Q: The target is an ASCH domain-containing protein from Bosea: MVAYSFNKRFVEPIATGHPATGVVKRQTIRADRARHARPGELLQIYQGMRTKHCHKIIADPVCVAVEPVRMALAGMCYVHFLGRDQFFHVPRQLDDFARRDGFLHWAELQAFWHAAHPESSDPEARFTGVLICWEPAR

The starting minibinder is: NAREDEQLAEIAELSQGSPEIKQFRERAVRAFNRIVAAVRGRSAAVRRRTRQRARRQLISDVRHFLRSHGKPLKIPDSQ

Predicted complex (target, then binder):
């Protein structure tokens, strides 16, 4: 079982859906590391992990996919799903992806990434990591 | 370098006849041109390094896109 911590901005998108789009956030993008979830494992989804205000956002969901991704977040933007060798690069594709990730649209996702990772505002920078997807346990 | 010139020529050739591949390539070229333009006032060494790096990134992005559309480059990357 693997735990993931989220910024408070994602609590409502994860729990009930984004107030402007209605889309429920069921995915996260993380840096590659030794231990991520595997399909079929339960996830623990927290706000404020390792703080005194730590709490679960939803009942433990099931991981349904973990796939390697590469992203370009400035200049020519895209999301490249490395395992299935597919690109999202057209504005509607990028906006749809951003909404699934808990944002209003791609521009808001970009701003969040540029603020959290200033290097991502470099048009030559590429982020490589994993996309982790979940569904309610049922 | 000469290998990168050949890769760019192959990219241009493979982009013909596919509007989506042509559009992706054109967007990548525009991004390259903006990167090069941003260093126009810098030293010759900085301009050269930036152009070389941005060119490799352009080739890498379009190579991966072409492969995802069943059109892998025949000219391989080299050290």
């Amino acid at each position: 079982m693997v735990a993931y911590s989220f910024n408070k901005r994602f609590v409502e998108p994860i729990a009930t859906g984004h107030p402007a789009t209605g889309v429920v956030k069921r995915q996260t993008i993380r840096a590659d590391r030794a231990r991520h979830a595997r399909p079929g494992e339960l996830l623990q989804i927290y706000q404020g992990m390792r703080t005194k205000h730590c709490h679960k956002i939803i009942a433990d969901p099931v991981c349904v996919a973990v796939e390697p991704v590469r992203m370009a977040l400035a200049g020519m933007c895209y999301v490249h799903f490395l395992g299935r060798d597919q690109f999202f690069h057209v504005p509607r594709q990028l906006d749809d992806f951003a909404r699934r990730d808990g944002f209003l649209h791609w521009a808001e996702l970009q701003a969040f990434w540029h603020a959290a990772h200033p290097e991502s505002s470099d048009p030559e920078a590429r982020f490589t990591g994993v996309l982790i997807c979940w569904e309610p346990a049922r | 370098n000469a290998r990168e010139d050949e890769q760019l020529a192959e990219i241009a050739e493979l982009s013909q006849g596919s509007p989506e591949i042509k559009q992706f390539r054109e967007r990548a070229v525009r991004a390259f041109n903006r990167i090069v333009a941003a260093v126009r006032g810098r030293s010759a060494a900085v301009r050269r390094r930036t152009r070389q790096r941005a060119r490799r990134q352009l080739i890498s992005d379009v190579r991966h896109f072409l492969r995802s559309h069943g059109k892998p480059l025949k000219i391989p990357d080299s050290q």

All structures and binding effects here come from computational prediction, not from measurement.

What happens with Q57→D and S68→E in the binder's third helix? Q57 rests against target R126, and S68 against target D85 and F87.

A: The design is predicted to bind much more weakly, with no reliable docking arrangement. A glutamate beside D85 could bring charge repulsion, though either substitution may be responsible. The starting sequence remains the template, the best design so far.

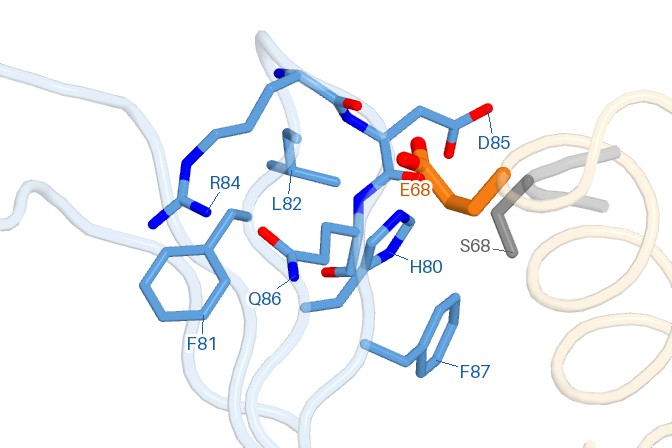
S68→E is overlaid on the earlier pose near D85 and F87, with the old side chain gray, the new one orange and target residues blue. Each close-up shows one of several predicted models, with close polar atoms joined by dashes; the discussion ignores those that don't recur across predictions.

Q: What about E20→R and R27→K in the second helix, with Q57→L? E20 and R27 both hydrogen-bond to target H89, R27 also touches target M76, and Q57 meets R126.

A: Predicted binding is about unchanged, so the template stays. The binder docks differently, with R20 against target E124 and neither K27 nor L57 in steady contact, which makes individual effects hard to read.

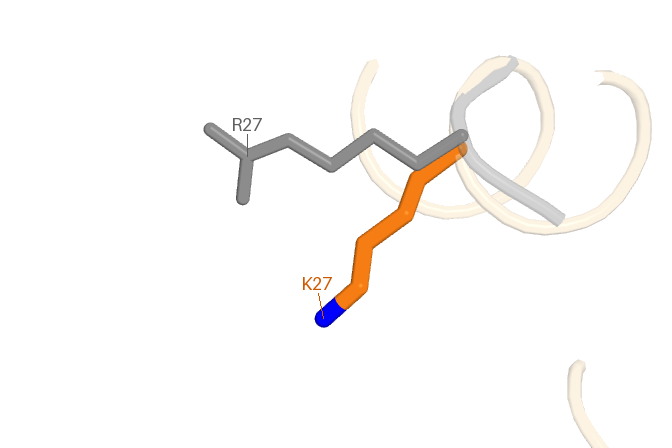
R27→K is shown with the old binder overlaid on the new pose and no target residue close enough to draw.

Q: And R27→Q with I35→R, both in the second helix? R27 holds M76 and H89, while I35 lies against target P123.

A: This design is predicted to bind much more tightly and becomes the template. Q27 keeps the M76 contact and the hydrogen bonds to H89, including its backbone, and R35 still meets P123. Binder F24 gains target Y78 and binder A28 gains M76, although E20 loses its hydrogen bond. The shorter glutamine may let the helix settle closer, but the two effects cannot be separated.

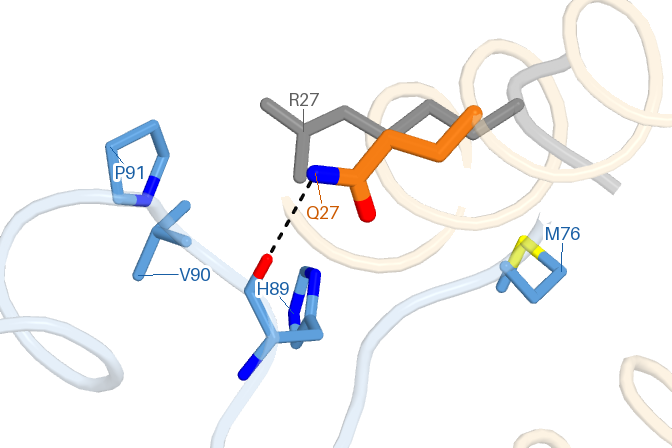
R27→Q is shown with target M76, H89, V90 and P91.

Q: How does it fare with Q27→G and A31→V, plus F65→R and S68→A in the third helix? Q27 holds M76 and H89, A31 touches target G75 and M76, F65 meets F87 and H89, and S68 meets D85 and F87.

A: It is predicted to bind more weakly. The pose changes, and none of the new residues keeps a steady contact. Losing both the glutamine's hydrogen bonds and the aromatic ring plausibly unseats the binder.

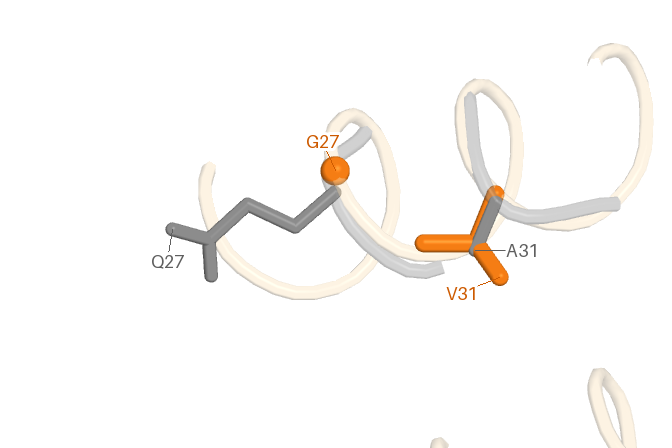
Q27→G and A31→V are shown with the old binder overlaid on the new pose and no target residue within drawing range.

Q: What of E20→D, A28→I and, in the third helix, A54→G? E20 grazes H89, A28 sits against M76, and A54 has no regular partner.

A: Weaker binding is predicted, again in a different pose. D20 lands near the like-charged target E124, and I28 loses M76. The branched isoleucine may not fit where alanine did, and glycine could loosen its helix.

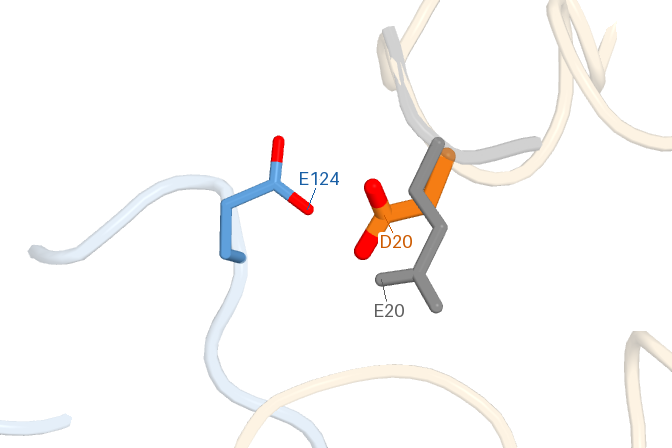
E20→D is shown near target E124, with the old binder overlaid on the new pose.

Q: Suppose the first helix takes D5→R and S15→A, along with Q57→L? Only Q57 has a steady partner, R126.

A: The design is predicted to bind about as tightly as the template, which stays. R5 and A15 make no lasting contact. L57 lies against target E124 and R126 without an evident benefit.

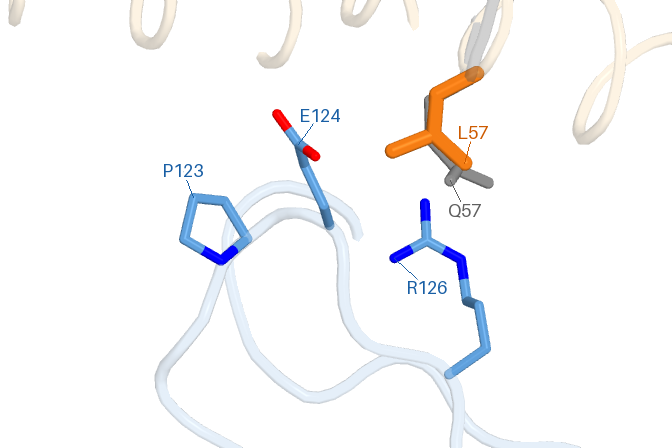
Q57→L is shown with target P123, E124 and R126.

Q: What about F24→Y and R34→E in the second helix, with R53→W and D61→F in the third? F24 nestles among target M76, Y78, F87 and H89. R34 hydrogen-bonds to the G75 backbone, R53 touches E124, and D61 hydrogen-bonds to Y78 and forms a salt bridge with R126.

A: The prediction is much weaker binding, with no trustworthy pose. Phenylalanine cannot reproduce the polar bonds of D61, which is one possible cause among several.

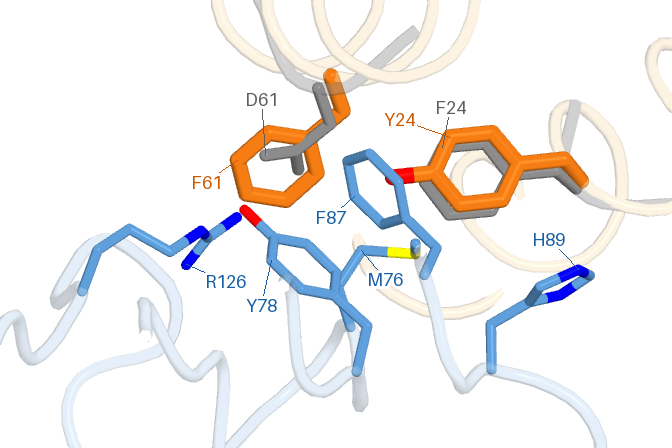
F24→Y and D61→F are overlaid on the earlier pose near target M76, Y78, F87, H89 and R126.

Q: And D5→R, S15→A and Q57→L again, now with H64→D in the third helix? Q57 meets R126, H64 only brushes target R70 and F87, and the other two lack steady contacts.

A: This one is predicted to bind more tightly, and all four substitutions enter the template. L57 again touches E124 and R126, while D64 rests on F87 and forms a salt bridge with R70. Since the other three were neutral together, H64→D makes the difference in this background, probably through its complementary charge.

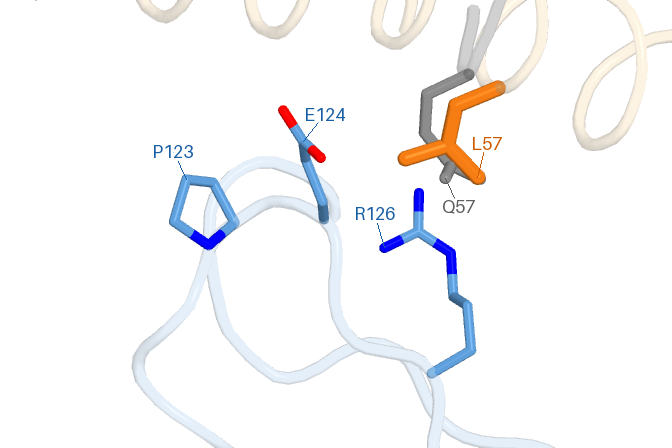
Q57→L is shown beside target P123, E124 and R126.

Q: What follows from Q23→M and R34→L in the second helix, with T50→I and S68→D in the third? Q23 skims target H89 and V90, R34 bonds to the G75 backbone, T50 grazes E124, and S68 meets D85 and F87.

A: The design is predicted to bind more weakly. M23 packs against H89 and V90, I50 still grazes E124, and L34 loses its contact. D68 hydrogen-bonds to target H80 but sits close to D85, whose salt bridge with binder R67 disappears. Repulsion between the two aspartates may outweigh the gains.

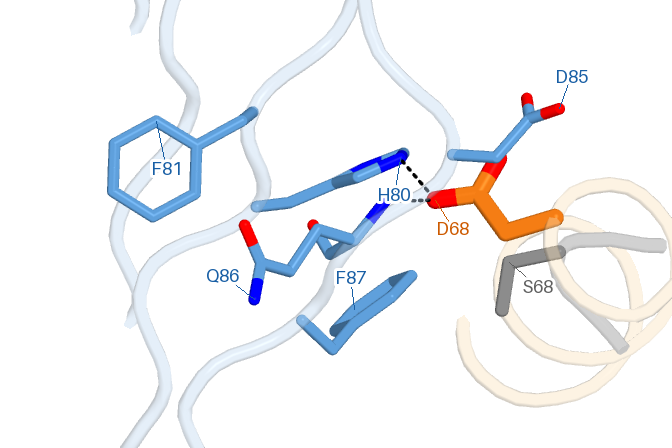
S68→D is shown with target H80, D85 and F87.

Q: How about S18→D in a loop and R55→Q in the third helix? Neither position steadily touches the target.

A: Predicted binding hardly changes, and the template stays. Both new residues remain without partners, though binder Q23 now rests on H89.

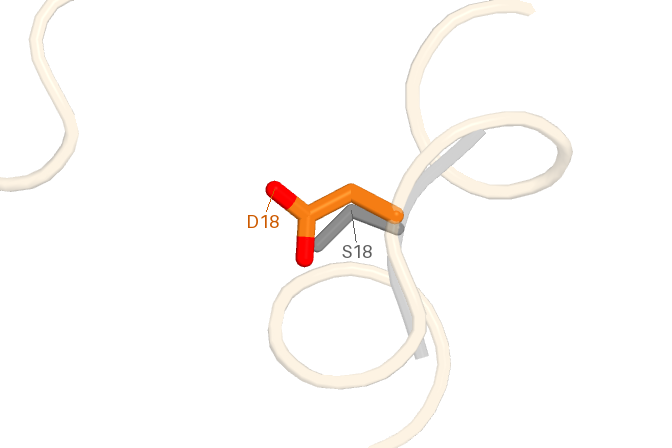
S18→D is shown with no target residue near enough to draw.

Q: And R55→Q with H69→Q in the third helix and K71→R in the following loop? These also lack steady target contacts.

A: Tighter binding is predicted, and all three join the template. None of them gains a partner. Q23 settles on H89, but it also did so in the previous design, so the contacts do not explain the improvement.

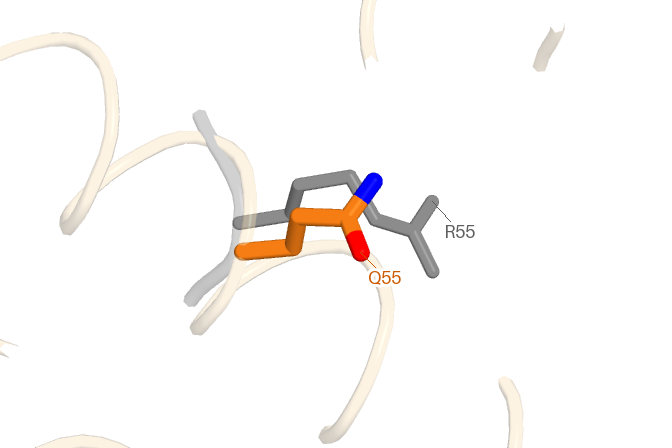
R55→Q is shown with no target residue within drawing range.

Q: What about Q27→A, A31→I and D61→N? Q27 holds M76 and H89, A31 touches G75 and M76, and D61 bonds to Y78 and R126.

A: The design is predicted to bind much more weakly. A27 keeps only M76, while I31 retains both partners. N61 touches M76 and hydrogen-bonds to R126, but the salt bridge and the Y78 bond are gone. Binder L57 gains P123, whereas Q23, F24 and R53 lose H89, Y78 and E124 respectively. Removing polar anchors on both helices is the likely cost.

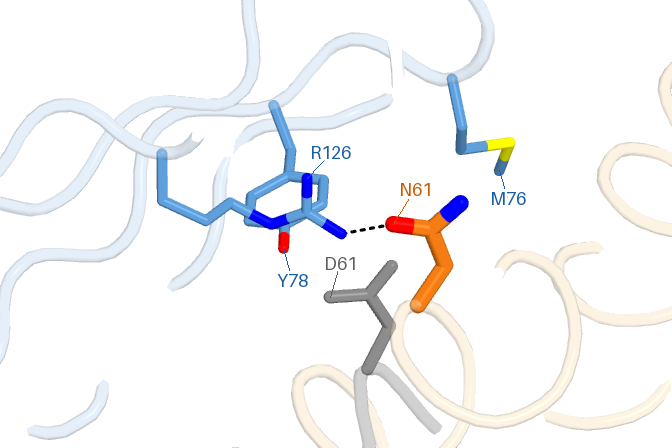
D61→N is shown with target M76, Y78 and R126.

Q: What happens with F24→Y, R34→N, D61→S and F65→Y? F24 sits among M76, Y78, F87 and H89, R34 now just brushes G75, D61 bonds to Y78 and R126, and F65 meets F87 and H89.

A: Much weaker binding is predicted, and no dependable pose emerges. The added hydroxyls may suit this close-packed patch poorly, and serine lacks the charge to pair with R126.

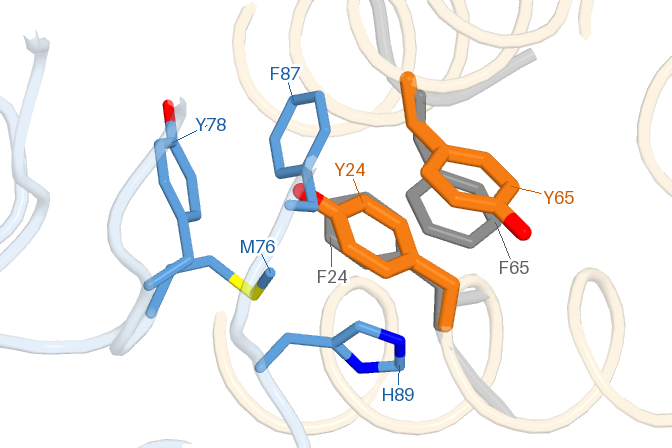
F24→Y and F65→Y are overlaid on the earlier pose near target M76, Y78, F87 and H89.

Q: And E20→N with S68→L? E20 has no steady partner in this template, while S68 lies against D85 and F87.

A: This design is also predicted to bind much more weakly, without a credible pose. Leucine may be too bulky for the space serine occupies, although E20→N could contribute.

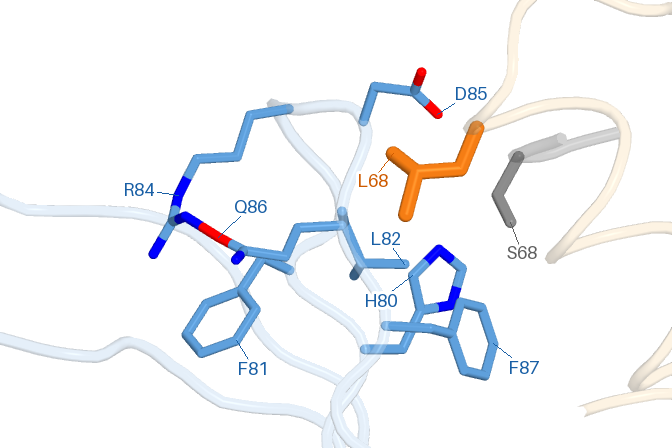
S68→L is shown near target H80, D85 and F87.

Q: What of R35→M, D61→L and F65→Y? R35 touches P123 and now forms a salt bridge with E124, D61 bonds to Y78 and R126, and F65 meets F87 and H89.

A: It is predicted to bind far more weakly. M35 keeps only P123, L61 lies against M76 and Y78 without polar bonds, and Y65 keeps only F87. Binder Q23, F24 and A28 lose contacts too. Nonpolar packing apparently fails to replace the salt bridges, though the tyrosine may share the blame.

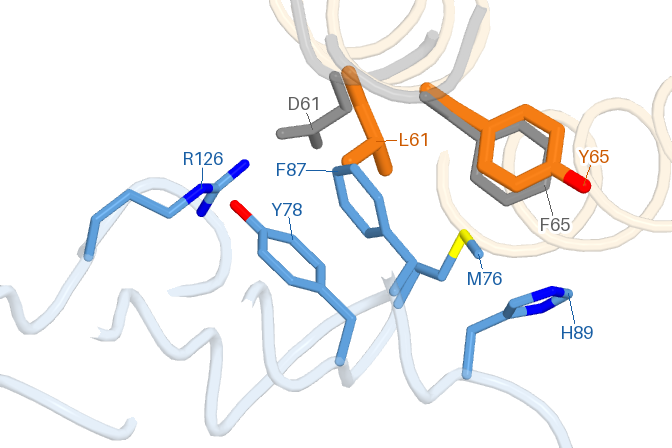
D61→L and F65→Y are shown with target M76, Y78, F87, H89 and R126.

Q: How about E20→Q, with R67→H and S68→A in the third helix? E20 is unpaired, R67 forms a salt bridge with D85, and S68 touches D85 and F87.

A: Binding is predicted to stay about the same, so the template is kept. Q20 remains unpaired, H67 hydrogen-bonds to D85, and A68 preserves both contacts. A polar partner for D85 and a small residue at 68 seem sufficient here.

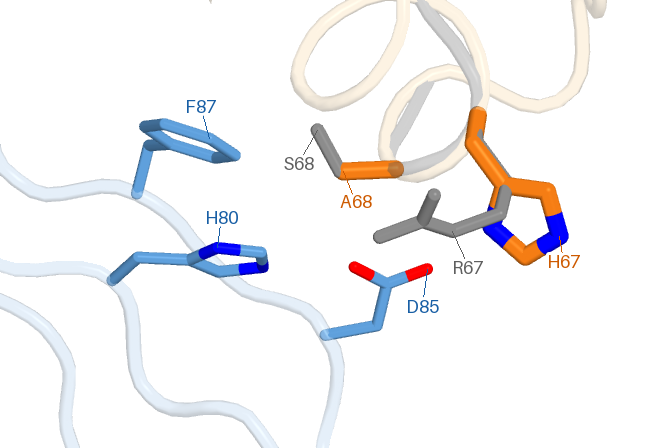
S68→A and R67→H are shown with target H80, D85 and F87.

Q: And Q23→G, F24→A and F65→Y? Q23 rests on H89, F24 among M76, Y78, F87 and H89, and F65 on F87 and H89.

A: The design is predicted to bind much more weakly, and its docking is uncertain. Alanine probably leaves a gap where the F24 ring sat, while glycine may destabilize the helix.

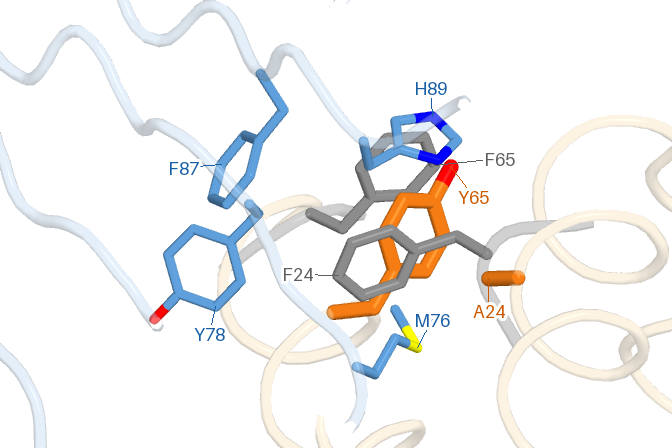
F24→A and F65→Y are overlaid on the earlier pose near target M76, Y78, F87 and H89.

Q: What about F65→I with R67→N? F65 lies against F87 and H89, and R67 pairs with D85.

A: Much weaker binding is predicted, with no convincing pose. Isoleucine is nonpolar but lacks a flat face to lay against the target's rings, and asparagine may be too short to reach D85.

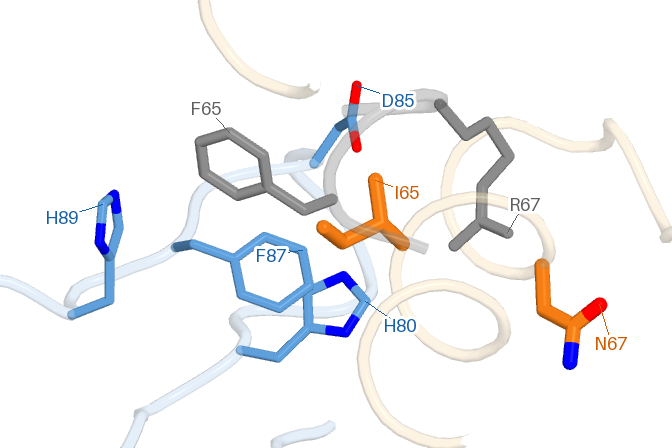
F65→I and R67→N are overlaid on the earlier pose near target H80, D85, F87 and H89.

Q: Which design is best overall?

A: It is the template carrying D5→R, S15→A, R27→Q, I35→R, R55→Q, Q57→L, H64→D, H69→Q and K71→R. It has a confidently modelled interface and is predicted to bind much more tightly than the starting design.

Its sequence is: NAREREQLAEIAELAQGSPEIKQFREQAVRAFNRRVAAVRGRSAAVRRRTRQRAQRLLISDVRDFLRSQGRPLKIPDSQ

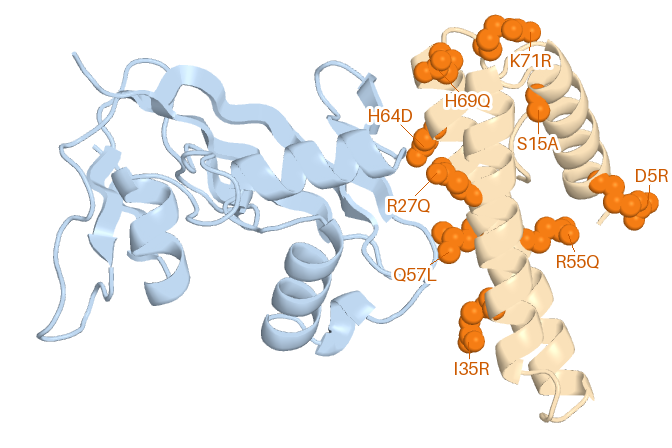
The whole final complex is shown with the target pale blue, the binder pale orange and side chains that differ from the start as orange spheres.

Q: What does this target want from a binder?

A: The predictions favor phenylalanines at binder positions 24 and 65, covering the target patch of M76, Y78, F87 and H89. Beside them, they favor glutamine at 27 to hydrogen-bond with H89, and alanines at 28 and 31 against M76.

Complementary charges surround this core: binder D61 pairs with target R126 and bonds to Y78, binder R35 and R53 pair with target E124, and binder R67 pairs with target D85, where histidine also seems tolerated. Aspartate is favored at 64, although its salt bridge to R70 does not persist in the final model, leaving its contact with F87.

The predictions argue against bulky or acidic residues at 68, where serine or alanine fits, and against removing the charge at 61 or replacing either phenylalanine, even with tyrosine. These substitutions always came with others, so the advice rests on recurring patterns rather than isolated effects.